Engineer: This site on VgrG, from Enterobacterales, sets charged strands beside loops with exposed leucines and a histidine. How does a helical minibinder meet such mixed chemistry?

The target is: MTEEQFERDYPRDQYNYVRTNFRTKGSHGQTEIESFDIVSKATGETVLQATRTEHTNLRGLDTTVNWDW

The starting binder is: SNAGLARKKRRTVRRLARILEKIRSDKEFREENPEVEGLIRRAFAAVRAEDLERLKAILQRIIDLHMRFLARKAAQ

A model of the two together, with the target as the first chain:
Amino acid sequence: MTEEQFERDYPRDQYNYVRTNFRTKGSHGQTEIESFDIVSKATGETVLQATRTEHTNLRGLDTTVNWDW
Amino acid sequence: SNAGLARKKRRTVRRLARILEKIRSDKEFREENPEVEGLIRRAFAAVRAEDLERLKAILQRIIDLHMRFLARKAAQ
């Protein structure tokens, strides 16, 4: 799922994104992987656990973001 | 908007700075390729100036050198 689509489904004004883990892959740490608890501000309950992957291509240095859960 | 574009640029600069820092921490690379020290200094100057185009150009050169170094070490 794209970053725009994820943030539309879980707007930051209604949900807290609580980072629970950070890790990298690749020889240059060019793949950054963050784990989150998505917490409803209204209820205080975690409604989703999701992973945000940000990858930078070492040629050209373009970045892509994907959310997975 | 201009504010949204500025935030995107700062995020990208910070992301590239993390890659640069990873390379800087490879002490063997820097010892065997001392000519890279000037490039690293100029890349960090571009980070501080938030000059994304310059940072990309310099960092690409540093990455190319580091990839060749890693390939040489893997072939030993």

Analyst: The structures and binding changes are all computed predictions, not measurements. Each trial mutates the best binder so far, the template, and is compared with it.

Engineer: What does R15A do, in binder helix 1?

Analyst: The modelled interaction gets stronger, so A15 enters the template. Arginine's salt bridges to target E32 and E54 and its hydrogen bond to T56 disappear. However, binder R18 now reaches target E54, and binder R11 rests against target V65. The small residue may give its neighbours room.

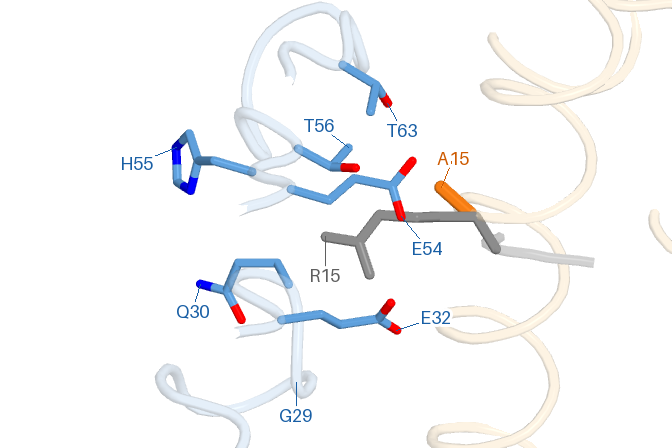
R15A near target E32, E54 and T56, with the old side chain gray, the new one orange and target residues blue. Only one of the repeated predictions is pictured each time, with dashes for its possible hydrogen bonds; some don't hold up in repeat predictions, and the text doesn't count them.

Engineer: And K56F with M67Q, in helix 4?

Analyst: The modelled interaction gets much weaker. Phenylalanine still touches target L61 but cannot replace lysine's salt bridge to target D62, while glutamine largely loses methionine's contact with target H28. Either loss could matter.

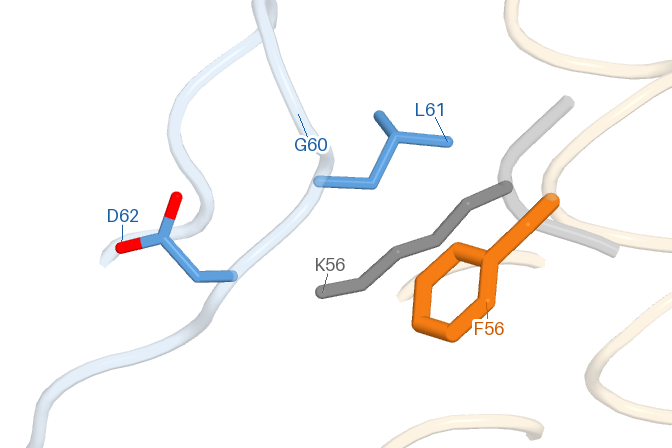
K56F beside target G60, L61 and D62.

Engineer: What about A15V with I19L, in helix 1?

Analyst: Predicted binding weakens sharply. Valine adds little contact, and position 19 shifts from target Q30 and T56 to H28. Binder R11 and R18 lose their packing against target V65 and E32 respectively. The mutations' effects cannot be separated here.

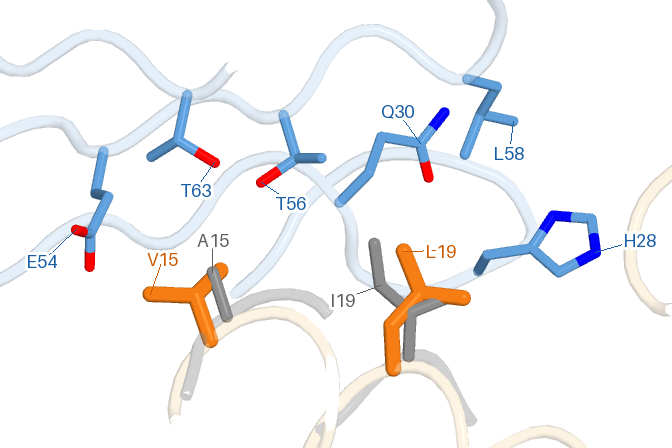
A15V and I19L among target H28, Q30, E54 and T56.

Engineer: How does T12Q fare in the same helix?

Analyst: It weakens the modelled interaction. Threonine grazes target L61 and T63, and glutamine only T63. Such faint contacts do not explain the result.

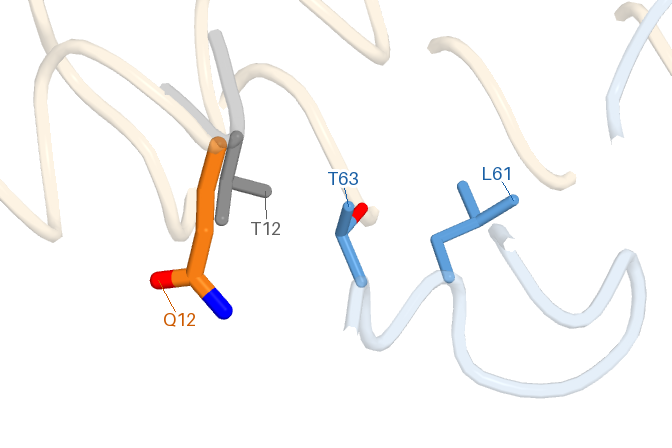
T12Q near target L61 and T63.

Engineer: And I63V, in helix 4?

Analyst: Predicted strength is about the same, and the template keeps isoleucine. The shorter valine trades target L61 for L58, while binder Q60 picks up target L61, perhaps compensating.

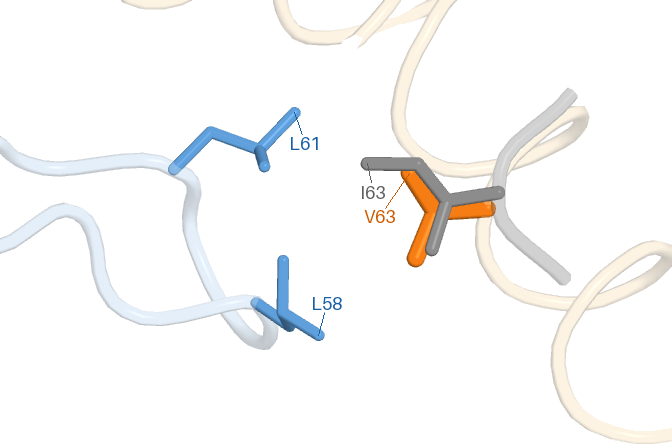
I63V with target L58 and L61.

Engineer: What if R11K in helix 1 accompanies L70F in helix 4?

Analyst: The modelled interaction gets weaker. Lysine retains the salt bridge to target E3, but loses target E54 and V65 and sits near the target's positive R52. Phenylalanine gains packing against target H28, which apparently does not rescue the pair.

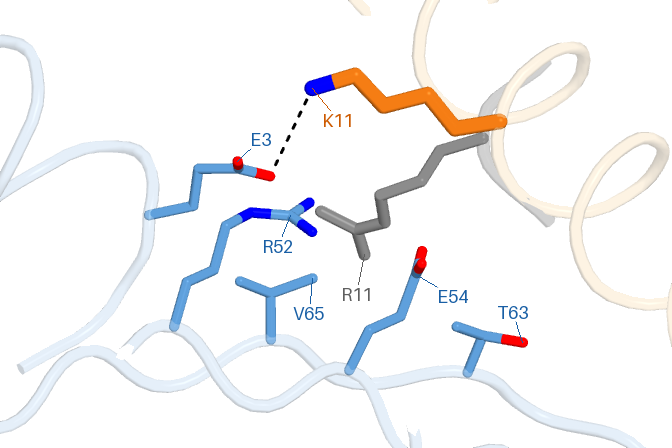
R11K among target E3, R52, E54 and V65.

Engineer: Does H66Q, in helix 4, change anything?

Analyst: Yes, predicted binding weakens. Both side chains hydrogen-bond to target H28. Binder I63 leaves target L61 and binder I19 gains target H28, so the cause is unclear.

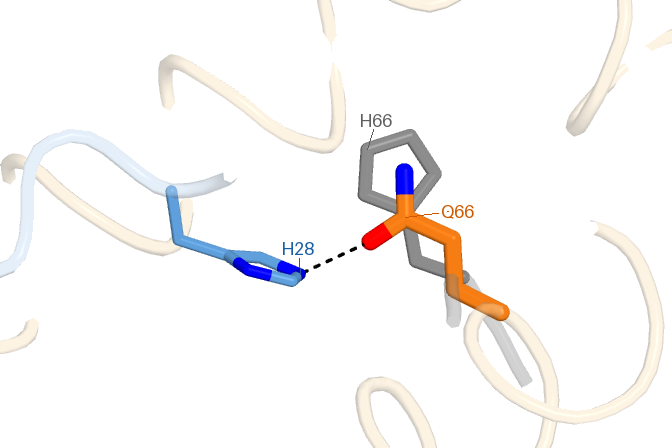
H66Q beside target H28.

Engineer: What comes of A15L with Q60R?

Analyst: A much weaker modelled interaction. Leucine lies against target E54 and T56, but binder R18 loses its bridge to E54 and binder R11 leaves target V65, suggesting crowding. In helix 4, arginine gains target L61 but keeps only one of glutamine's backbone hydrogen bonds, holding target G60 and releasing L58.

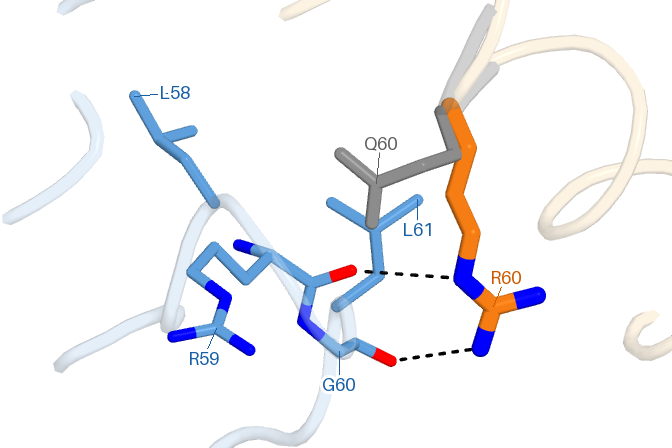
Q60R beside target L58, R59, G60 and L61.

Engineer: And I19L with K22R, in helix 1?

Analyst: The modelled interaction gets stronger, and both join A15 in the template. Position 19 exchanges the target's polar Q30 and T56 for H28 and L58, plausible partners for leucine. Where lysine leaned on target H28, arginine bonds to the target's G29 backbone and forms a salt bridge with its E32. Arginine's broad charged tip suits such bridging, though neither mutation is tested alone.

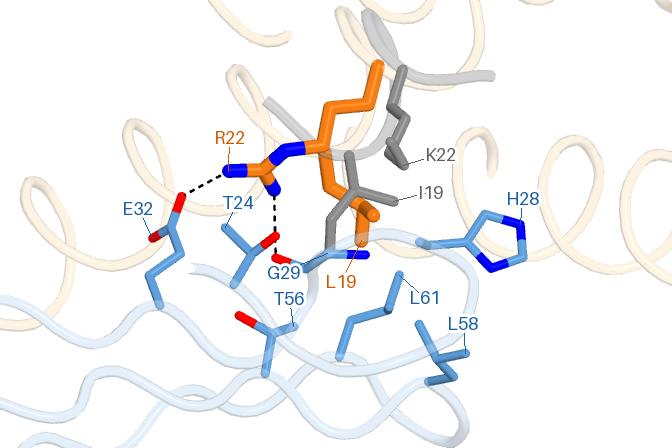
I19L and K22R among target H28, G29, E32 and L58.

Engineer: On that template, what do L16F and Q60S do?

Analyst: They weaken predicted binding. Phenylalanine in helix 1 keeps target L61 and adds T56, but the short serine loses the backbone bonds to target L58 and G60. Binder K56 also parts from target D62. The lost polar contacts may outweigh the added packing.

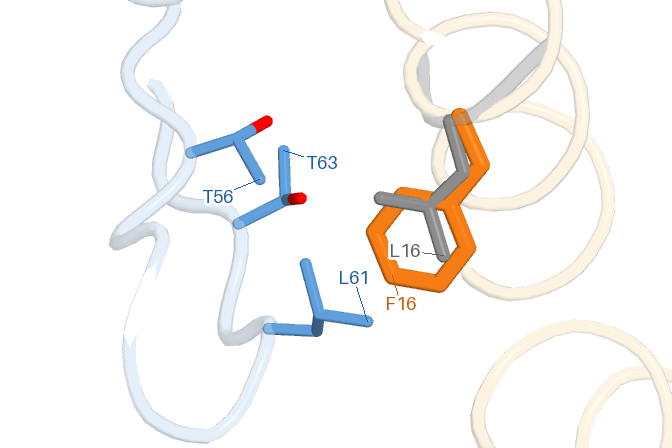
L16F near target T56, L61 and T63.

Engineer: How about R11K with R18E?

Analyst: The modelled interaction becomes far weaker. Position 18, in helix 1, had salt bridges to target E32 and E54 and now faces them with a negative charge, probably repelling both. Lysine also loses arginine's hold on the target's T63 backbone and V65.

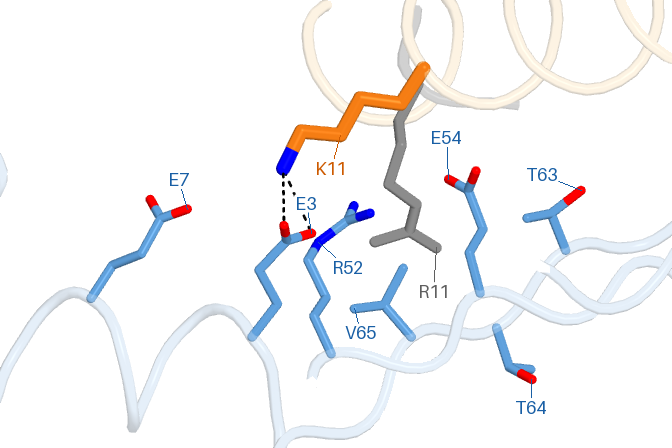
R11K near target E3, R52, T63 and V65.

Engineer: And R7Y with I23V, both in helix 1?

Analyst: Predicted binding is essentially unchanged, so neither is kept. Tyrosine replaces salt bridges to target E3 and E7 with packing and a hydrogen bond to E3, while valine mostly withdraws from target H28. A new bridge from binder K8 to target E4 may compensate.

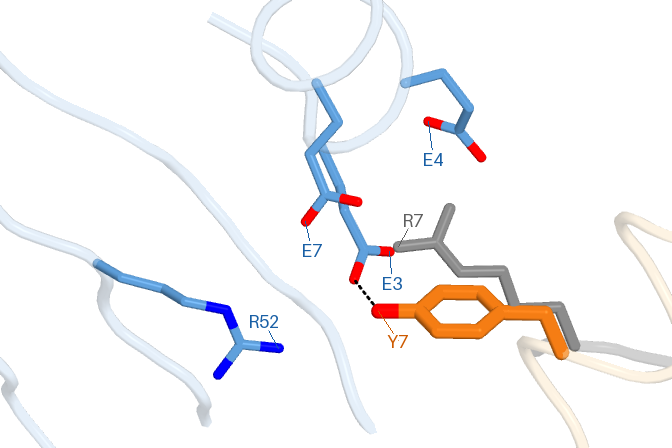
R7Y among target E3, E4 and E7.

Engineer: What happens with E31R and M67I?

Analyst: The modelled interaction holds about level, and the template stays. Position 31, in helix 2, has no lasting target contact either way. Isoleucine only skims target H28 and L58, suggesting that methionine's packing against H28 is dispensable.

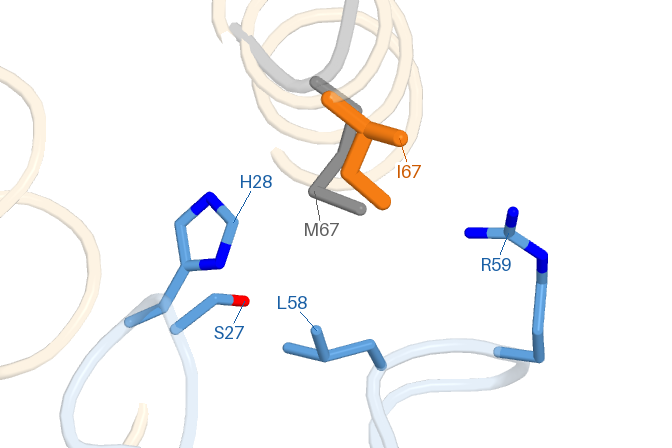
M67I near target H28 and L58.

Engineer: What does L16G do?

Analyst: It greatly weakens the modelled interaction. Without a side chain, position 16 hardly reaches target L61. Binder K56 and Q60 also lose their polar links to that stretch of the target. Leucine may help seat the loop, and glycine may loosen the binder helix.

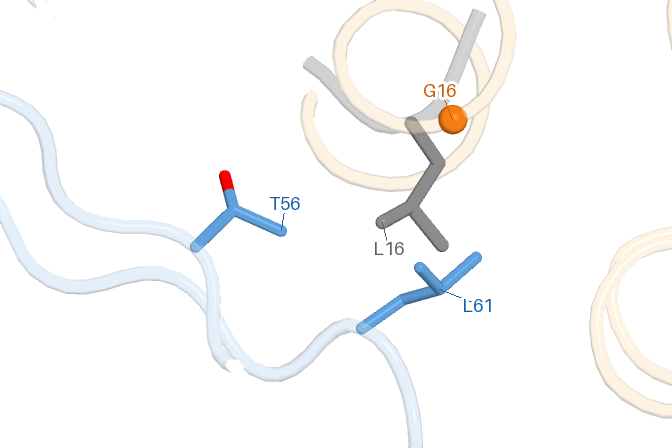
L16G beside target T56 and L61.

Engineer: And R7E with R22L?

Analyst: Predicted binding is far weaker. Glutamate gives up the bridges to target E3 and E7, while leucine settles against target H28, abandoning G29 and E32. Both mutations remove positive partners for target acids, a likely shared cost.

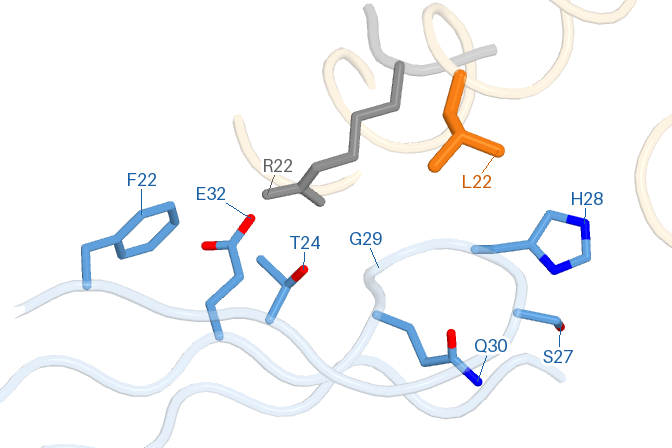
R22L near target H28, G29 and E32.

Engineer: How do L16Q and R18S fare?

Analyst: The modelled interaction weakens greatly. Glutamine retains contact with target L61 and adds a bond to its backbone, but serine loses the bridges to target E32 and E54. Binder R22 also releases target G29 and E32.

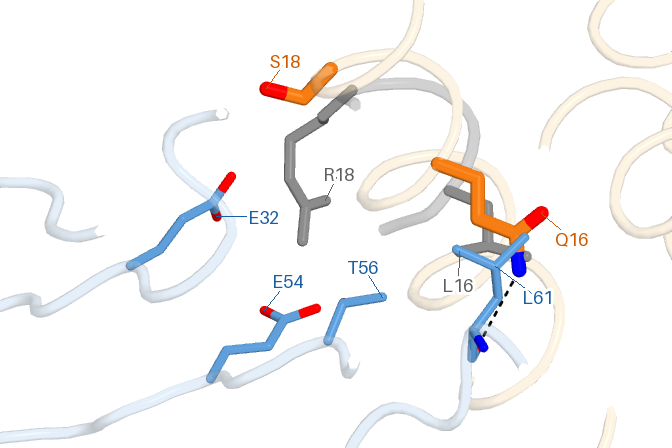
L16Q and R18S with target E32, E54, T56 and L61.

Engineer: What about R18M alone?

Analyst: Predicted binding gets much weaker, this time traceable to one position. Methionine is long but uncharged, so the bridges to target E32 and E54 vanish, and binder R22 again loses its partners. Binder R14 takes over both acids, as in the previous trial, without restoring predicted strength. Placement of the charge seems to matter.

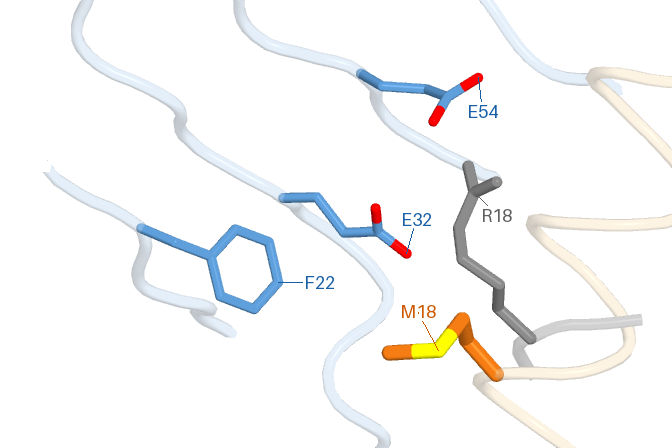
R18M near target F22, E32 and E54.

Engineer: And R11T?

Analyst: The modelled interaction gets weaker. Arginine spans the target's E3, T63 backbone and V65, combining charge, hydrogen bonding and packing. Threonine only brushes this surface, probably for lack of reach.

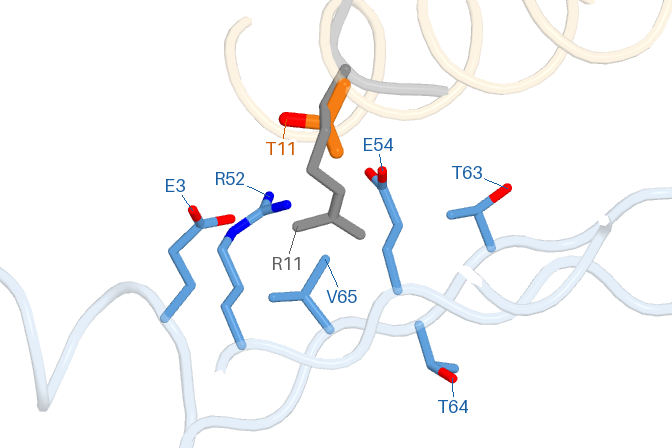
R11T among target E3, T63 and V65.

Engineer: What follows from A15F with K56H?

Analyst: Much weaker predicted binding. Phenylalanine covers target Q30, E32 and T56, but binder R18 loses its bridge to target E54 and binder R11 leaves target V65, again suggesting crowding. Histidine keeps target L61 but loses the bridge to D62, so either mutation could contribute.

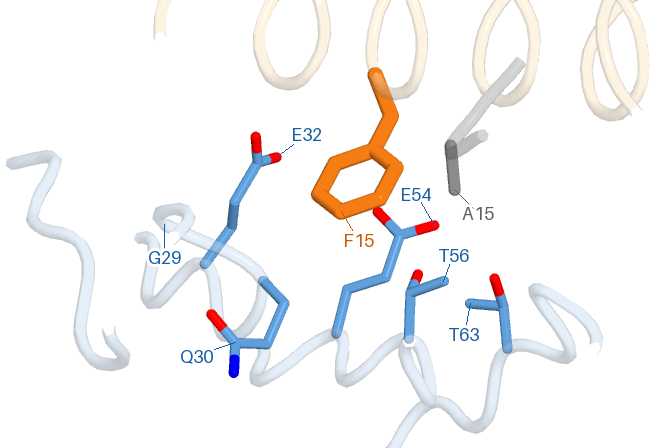
A15F among target Q30, E32, E54 and T56.

Engineer: Which design is best overall?

Analyst: The template carrying R15A, I19L and K22R. Its modelled interaction is far stronger than the starting binder's, and its interface is predicted with confidence.

Its sequence is: SNAGLARKKRRTVRALARLLERIRSDKEFREENPEVEGLIRRAFAAVRAEDLERLKAILQRIIDLHMRFLARKAAQ

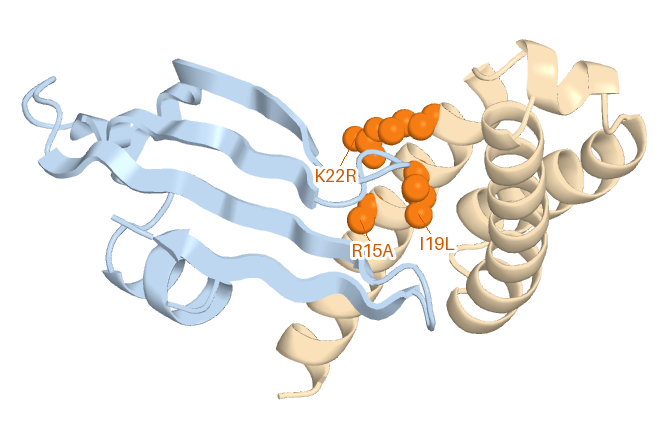
The final complex, with the target pale blue, the binder pale orange and side chains that differ from the start as orange spheres.

Engineer: So what does this target want from a binder?

Analyst: The predictions favor arginines along helix 1: R18 for target E32 and E54, R11 for target E3, T63 and V65, and R22, introduced together with L19, for target G29 and E32. They favor a small alanine at binder position 15, although the bulkier replacements all come with second mutations.

At the loops, they favor hydrophobic side chains, with binder L16 against target L61 and binder L19 against target H28 and L58. From helix 4, H66 bonds to target H28, Q60 to the target's loop backbone and K56 to target D62, though evidence for the last two comes from paired mutations. Binder positions 7, 23, 31, 63 and 67 tolerate some change.

The predictions argue against removing or reversing the charge at binder position 18, shortening 11, putting glycine at 16, or gaining contacts through bulk at 15 at the expense of the neighbouring arginines.